# Side-chain replacements in a minibinder against a DUF402 protein

The target was a DUF402 domain-containing protein from the Bacteroidota/Chlorobiota group. Its site comprised several β-strands, the adjoining loops and a short helical segment.

Target sequence: MNPEMKNEIELLTDKILEIRRLRDDDDYEIADTKKVVKFKEMITHRIIPMIKEASMIIGRSGCSLNYYSNELAVIRDPKKRIFIQILFYPYGHSKVTLGVNAPFLQFAYSPLKENIKVVEKLSIKSDEASIKIDEIEIDKFAPERIEKYFLEFLRDVVKYNEAPEIFRENRNIKN

Starting binder sequence: MEDIIDEIEDVEIMMEIFNHMVAEALPNLSKKEKKEFLKNYRKATRKLQKEYRKLKRELRRELRQ

In silico complex, binder last:
Amino acid sequence: MNPEMKNEIELLTDKILEIRRLRDDDDYEIADTKKVVKFKEMITHRIIPMIKEASMIIGRSGCSLNYYSNELAVIRDPKKRIFIQILFYPYGHSKVTLGVNAPFLQFAYSPLKENIKVVEKLSIKSDEASIKIDEIEIDKFAPERIEKYFLEFLRDVVKYNEAPEIFRENRNIKN
Amino acid sequence: MEDIIDEIEDVEIMMEIFNHMVAEALPNLSKKEKKEFLKNYRKATRKLQKEYRKLKRELRRELRQ
């Protein structure tokens, strides 16, 4: 191995080691920054109660809502991320039939940008990708804005996935 | 580079969600339901892992420059 090749392999090795350290630091940062705590409080005190209330109302139609959240980030687990994912199951569907393919609205903390990503998937089709629809500073991640994203998601996912008969009206007045 | 790292974060979150869904669902499913759920989970996981590997290769190329 010539000296020039050896030097390049050593430089590459040093870069790999630095990336490993940065990933460990990222997981440490998730633990208890002021922004992280504020986001977790919003999930627990505003987002989850909103989902539960909406789920009771929507349940009358045979559709359902569920959620997954990593509300308690374990600082010893470097892969723990901070997020809430809200899942919509159209009539006749469940976590068994759709599993990971359910339509969703996601709020996720980005340690790199120190903001909240808003990600959405409206389709039940496995080949349709989610779309990042917004990035929000934590100071602007307020209950009114969260409610707006959630209501728009519900409106859009119902329109996209439910048959028109879900919107069917009683037409006796017309006649 | 930041775009690649951002995309890697997105994929890592989805992988964590998939694992959470499996852990919650499997104990409560019948044998037939488990088979259907795992079939869908494996298909989705392969696609996500393929994208993750692609992004990591792209990151490595950027680091060499």

The 65-residue binder consisted of two helices joined by a loop. In its first helix, Asp6, Glu9 and Asp10 paired with target Lys117, while Ile13, Ile17 and Met21 lay along a surface that included target Phe83, Tyr68 and Val100. The loop and the start of the second helix met target Val96.

Each mutant was compared with its parent, the best design at that point. All structures and outcomes were computational predictions, assessed at the interface rather than measured.

## N40H

What N40H produced was essentially unaltered predicted binding, and it was not kept. In the binder's second helix, Asn40 had only grazed target Val96 and Thr97, whereas histidine hydrogen-bonded to the Thr97 backbone. Binder Glu24 also gained a hydrogen bond to target Asn66, and binder Glu16 lost its packing against target Lys80. The new bonds may have done little more than replace bonds to water.

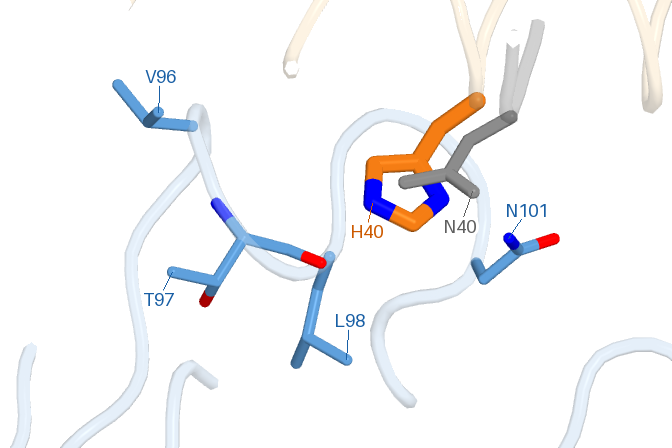
N40H, with the old side chain in gray, the new in orange, and target Val96, Thr97, Leu98 and Asn101 in blue. The close-ups each come from a single predicted structure, whose polar contacts are dashed; the text counts only contacts that most of the models share.

## A25V and Y41F

Together, A25V and Y41F improved predicted affinity, and this mutant became the parent. Neither original residue had touched the target consistently. The larger Val25, in the binder's first helix, reached target Lys95, whose methylene groups offer a nonpolar surface, while binder Phe41 made no lasting contact. Binder His20 also gained a hydrogen bond to target Asn70. Neither replacement was tested alone, so the credit could not be divided.

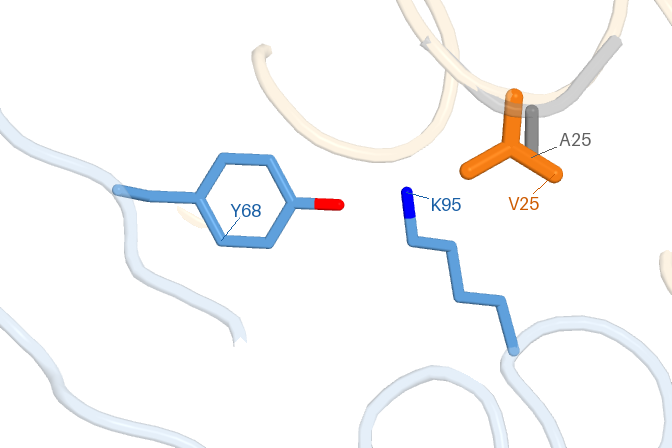
A25V beside target Tyr68 and Lys95.

## H20M

In comparison to the parent, the binder carrying H20M showed a gain in predicted affinity and was carried forward. Histidine had lain against target Tyr68 and Ala73 and hydrogen-bonded to Asn70. Methionine spread across target Tyr68, Ser69, Asn70 and Phe83, suggesting that a flexible, nonpolar chain suited these aromatic rings. The binder shifted, pairing its Glu16 with target Lys80 while giving up salt bridges from its Asp6, Glu9 and Glu12.

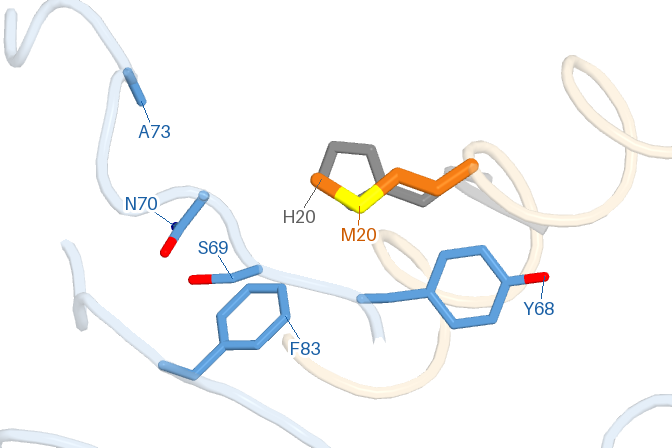
H20M among target Tyr68, Ser69, Asn70, Ala73 and Phe83.

## E9K and M21V

What E9K and M21V yielded was much the same modelled binding, so the parent stood. The charge reversal removed a salt bridge to target Arg81, but in a shifted pose the lysine hydrogen-bonded to the backbones of target Asp27 and Lys79. Binder Val21 retained methionine's contacts with target Tyr68, Gly99 and Val100. Gains and losses may have cancelled.

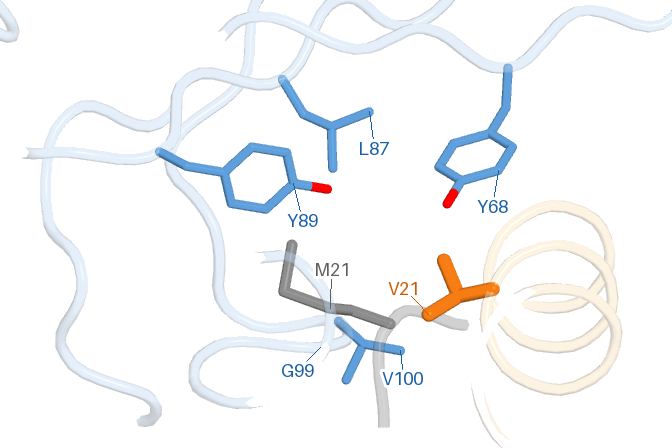
M21V with target Tyr68, Leu87, Tyr89, Gly99 and Val100.

## K47R

As for K47R, it left predicted affinity about as it was and was not adopted. Lys47, in the binder's second helix, had hydrogen-bonded to the backbone of target Ser126. Arginine bonded to and rested against the same loop residue, so one long, positive side chain apparently served as well as the other.

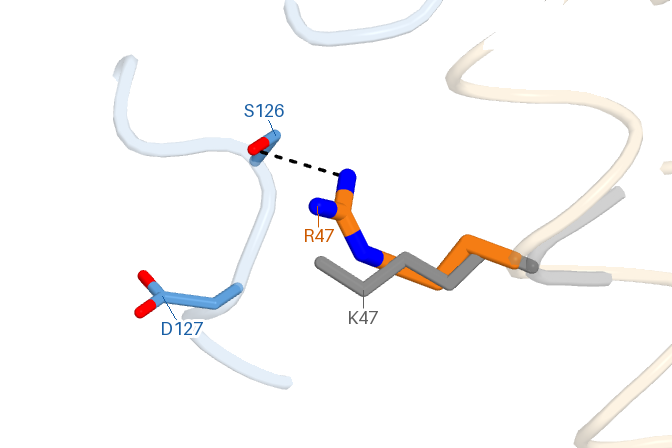
K47R near target Ser126 and Asp127.

## M20E

Relative to the parent, the M20E mutant showed a loss of predicted affinity and was discarded. Glutamate kept the contact with target Tyr68 but not those with Ser69, Asn70 and Phe83. The binder moved, and its Glu9 and Glu16 lost their respective salt bridges to target Arg81 and Lys80. Methionine had now outperformed both histidine and glutamate, plausibly because polar groups are costly to strip of water against an aromatic surface.

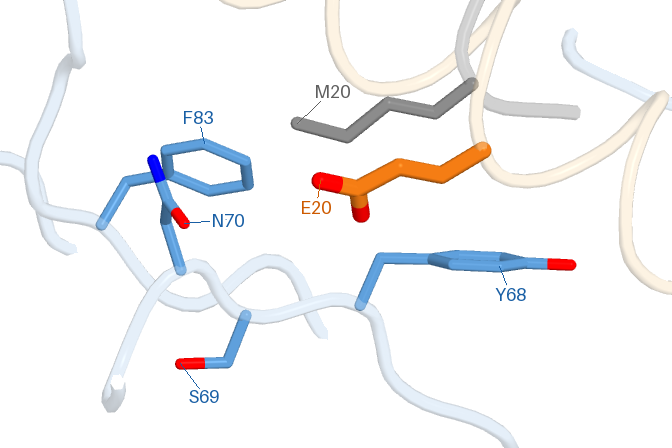
M20E with target Tyr68, Ser69, Asn70 and Phe83.

## E24Y

What E24Y produced was weaker predicted binding, and the parent was retained. Glu24, late in the binder's first helix, had packed against and hydrogen-bonded to target Tyr68 while forming a salt bridge with target Lys95. Tyrosine found no stable partner, and the pose changed. A bulky, neutral ring seemed a poor substitute for a carboxylate that could serve both neighbours.

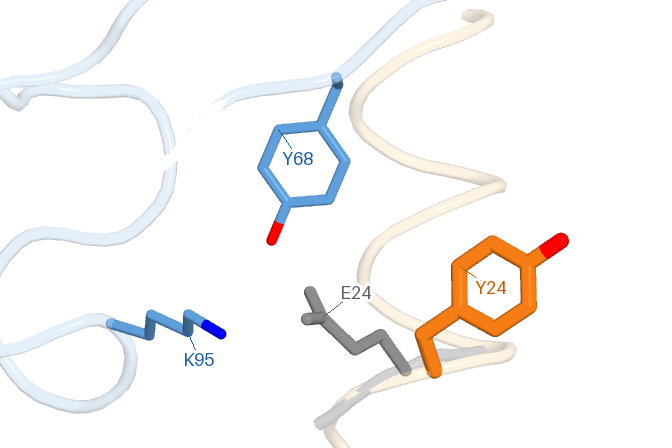
E24Y beside target Tyr68 and Lys95.

## F18I

The replacement F18I left computed affinity largely unchanged and was not kept. Isoleucine, like phenylalanine, reached from the first helix to target Val100, and binder Met14 now joined it there. This contact apparently needed no aromatic ring, since a smaller hydrophobic side chain sufficed.

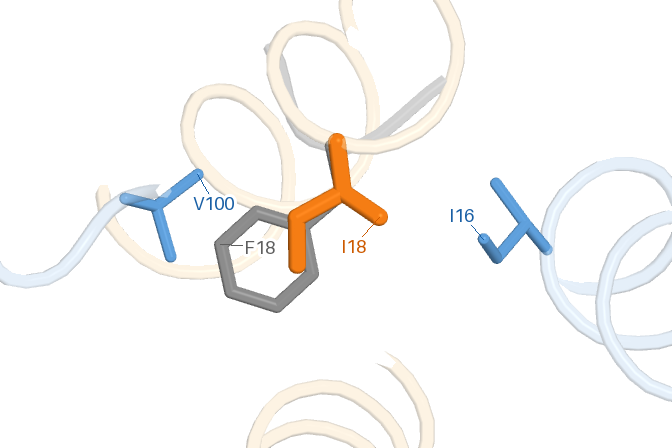
F18I near target Ile16 and Val100, with the old binder superposed on the new pose.

## D10V

Compared with the parent, the binder carrying D10V showed no appreciable change in predicted affinity and was set aside. Binder Asp10 had formed salt bridges with target Arg81 and Lys117, whereas valine leaned on target Val119. That nonpolar contact, with a new salt bridge between binder Glu2 and target Lys113, may have compensated for the lost charge.

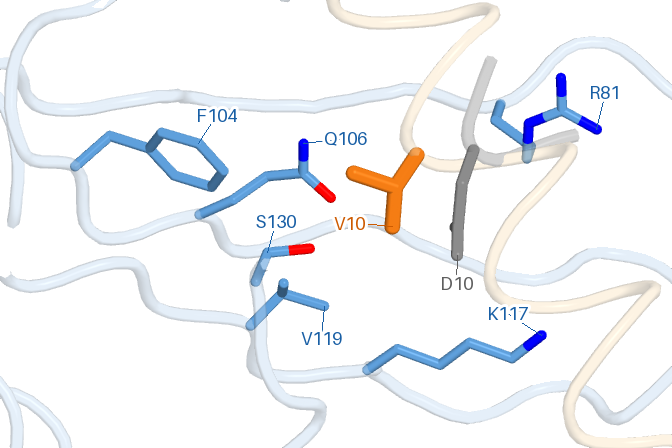
D10V with target Arg81, Phe104, Gln106, Lys117, Val119 and Ser130.

## D6Y and F37P

What D6Y and F37P brought about was far weaker predicted binding, and both were dropped. Binder Asp6 had made salt bridges to target Arg81 and Lys117, while tyrosine merely lay against target Lys113, Lys117 and Lys132. Binder Phe37 had covered target Lys95 and Val96, but proline scarcely reached Val96, and the pose shifted. Proline lacks a backbone amide hydrogen and may also have disturbed the second helix. Either replacement, or both, could have caused the loss.

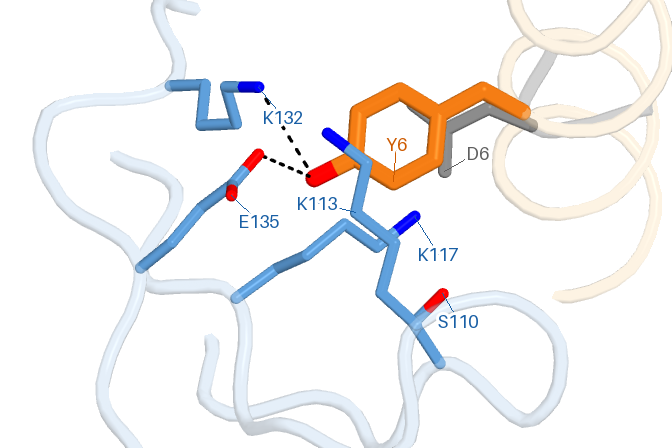
D6Y with target Ser110, Lys113, Lys117, Lys132 and Glu135, the old binder overlaid on the new pose.

## L29A

For its part, L29A left expected affinity about level, and the parent stood. Shortening this binder loop residue removed its contact with target Val96. As the binder resettled, its Phe41 met target Val100 and its Phe37 left target Lys95. The leucine contact thus appeared dispensable, perhaps because the second helix also covered Val96.

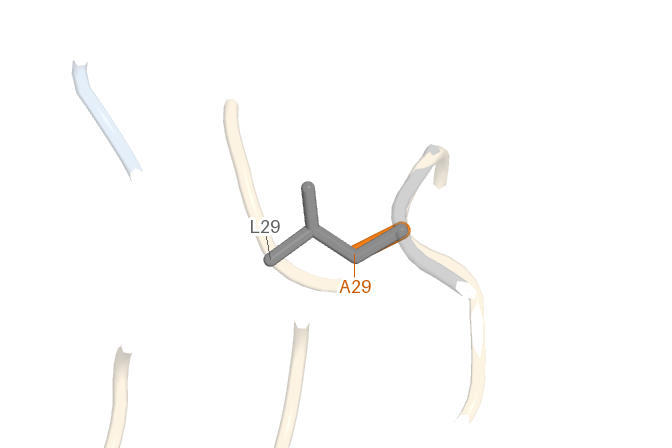
L29A, with the old binder superposed on the new pose and no target residue near enough to draw.

## I13V

In comparison to the parent, the I13V mutant gained predicted affinity and became the new parent. Valine, one carbon smaller, touched target Arg81 and Phe83 just as isoleucine had, so the local contacts did not explain the gain. Elsewhere, binder Asp6 acquired a backbone hydrogen bond with target Arg81 and a salt bridge to Lys113, and binder Met14 reached target Phe104, although binder Glu16 lost its bond to target Asn70. The smaller side chain may have let the first helix seat more favorably.

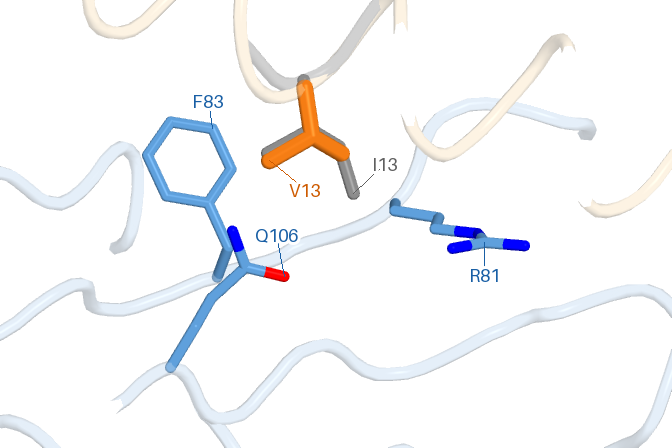
I13V with target Arg81, Phe83 and Gln106, the old binder overlaid on the new pose.

## D10L and N40E

What D10L and N40E produced was weaker modelled binding, and neither was kept. Binder Leu10 exchanged salt bridges with target Arg81 and Lys117 for contact with Val119, and binder Asp6 also lost its hold on Arg81. Binder Glu40 gave up the hydrogen bond that asparagine now made to the target Thr97 backbone and only brushed Asn101. Unlike asparagine or histidine, a carboxylate cannot donate a hydrogen bond. Both positions had tolerated other replacements, however, and the responsible change remained unidentified.

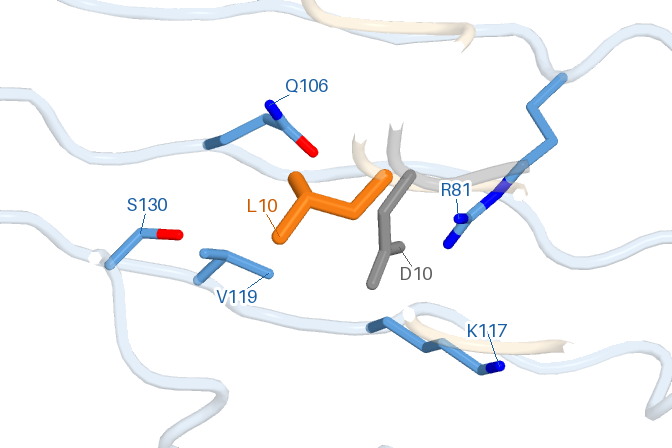
D10L with target Arg81, Gln106, Lys117, Val119 and Ser130.

## I17T

The replacement I17T weakened predicted affinity and was rejected. Ile17, central to the binder's first helix, had nestled against target Tyr68, Phe83 and Gln85. Threonine added a hydrogen bond to Gln85 but no longer touched Phe83, suggesting that the polar bond did not repay the lost hydrophobic packing.

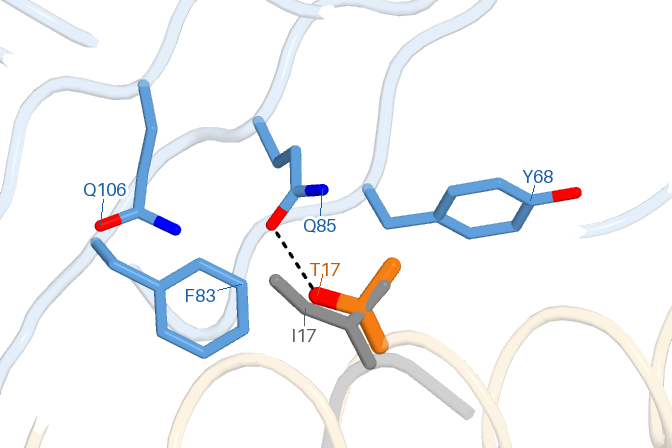
I17T among target Tyr68, Phe83, Gln85 and Gln106.

## D6Q

Set against the parent, the binder carrying D6Q lost predicted affinity and was not retained. Binder Asp6 had formed salt bridges with target Arg81, Lys113 and Lys117, as well as a backbone hydrogen bond with Arg81. Glutamine offered only a hydrogen bond to Lys117. This basic cluster probably favored a negative charge, a reading also consistent with the mutant containing D6Y.

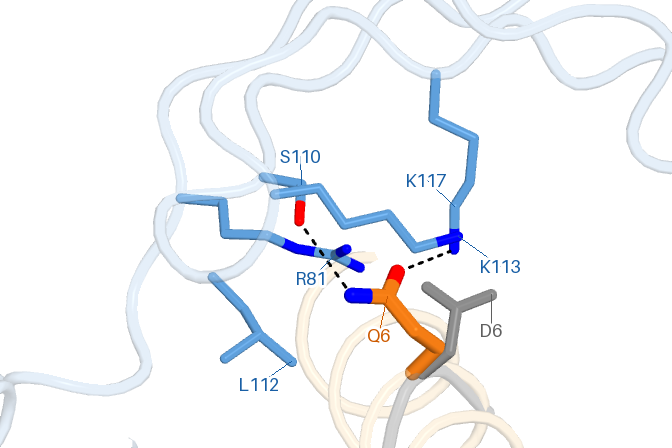
D6Q with target Arg81, Ser110, Leu112, Lys113 and Lys117, the old binder superposed on the new pose.

## E16D and I17S

What E16D and I17S gave was weaker predicted binding, so the parent remained. The shorter binder Asp16 switched its salt bridge from target Lys80 to Arg81, which in turn lost bonds with binder Asp6 and Glu9. Binder Ser17 touched target Phe83 and hydrogen-bonded to Gln85 but lost Tyr68. The result echoed I17T, although the contribution of E16D could not be separated.

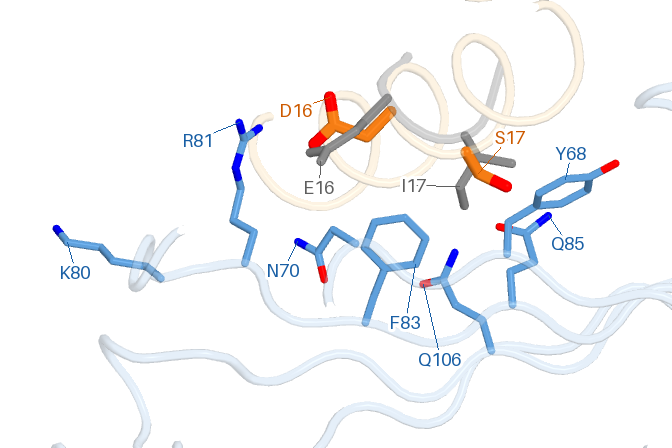
E16D and I17S with target Tyr68, Asn70, Lys80, Arg81, Phe83, Gln85 and Gln106.

## K35R

As for K35R, it left predicted affinity essentially as before and was not adopted. Neither lysine nor arginine at this second-helix position engaged the target persistently, and the charge was conserved.

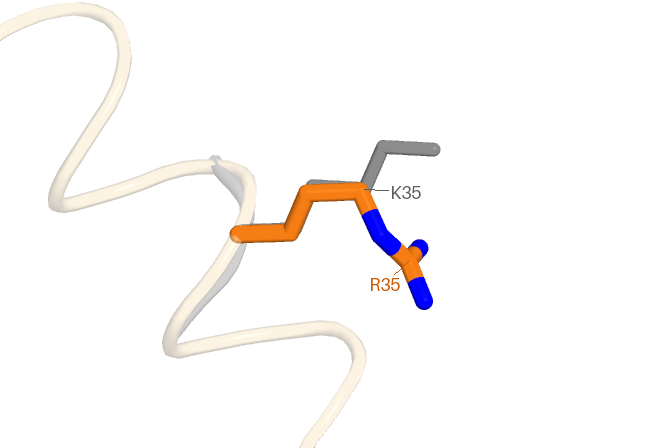
K35R, with the old binder overlaid on the new pose and no target residue within drawing range.

## K35I

Compared with the parent, the K35I mutant showed no clear change in computed affinity and was not kept. Isoleucine also made no sustained contact, suggesting that even the charge at binder position 35 mattered little to the interface.

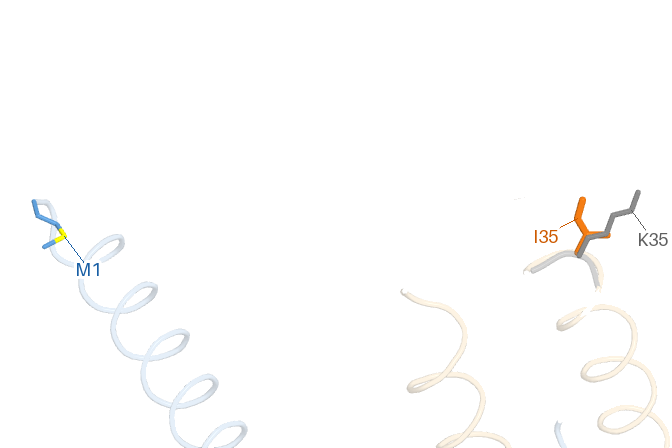
K35I with target Met1.

## F37M

What F37M produced was weaker predicted binding, and the parent was retained. Binder Phe37 had rested on target Val96, whereas methionine only skimmed Lys95 and Val96. Nearby, binder Phe41 moved from target Val100 to Gly99. The broad, rigid ring probably supported the second helix against this segment, an inference compatible with the mutant containing F37P.

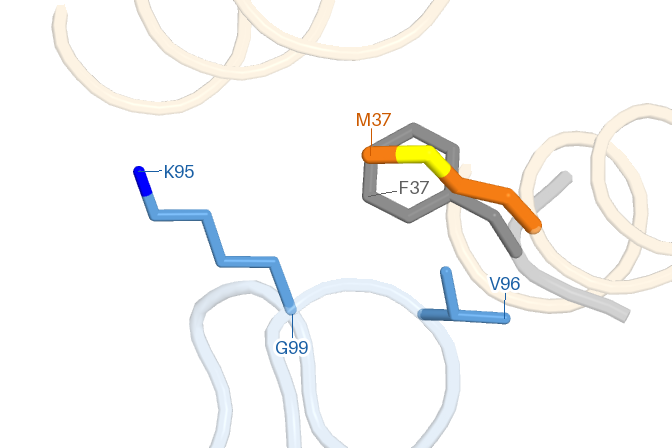
F37M beside target Lys95, Val96 and Gly99.

## The design carrying I13V, H20M, A25V and Y41F

The best design combined I13V, H20M, A25V and Y41F. It was predicted to bind far better than the starting design, and its interface was modelled with confidence.

Final binder sequence: MEDIIDEIEDVEVMMEIFNMMVAEVLPNLSKKEKKEFLKNFRKATRKLQKEYRKLKRELRRELRQ

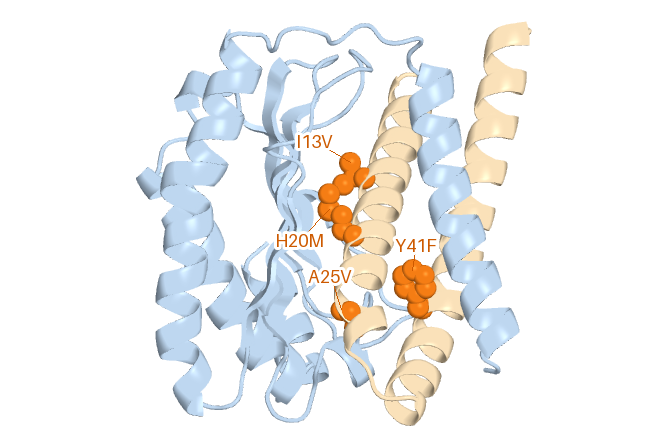
The final complex, with the target in pale blue, the binder in pale orange and side chains differing from the start as orange spheres.

The predictions favored a helix presenting a nonpolar face to target Tyr68, Phe83 and Val100. On the binder, this meant a compact valine at position 13, isoleucine at 17 and methionine at 20, supported by hydrophobic residues at 14, 18 and 21. Acidic residues flanked this face. Binder Asp6 engaged target Arg81, Lys113 and Lys117, and binder Glu24 engaged target Tyr68 and Lys95. The binder's Glu9, Asp10 and Glu16 added salt bridges, although those at positions 9 and 10 appeared negotiable.

Around target Lys95, Val96 and Val100, the predictions favored phenylalanine at binder position 37 and the pairing of valine at 25 with phenylalanine at 41. A hydrogen-bond donor at 40 may also have helped, while positions 18, 29, 35 and 47 tolerated the replacements tried. The changes to avoid, on this computed evidence, were polar residues at 17 or 20, loss of the carboxylate at 6 or 24, and removal of the ring at 37.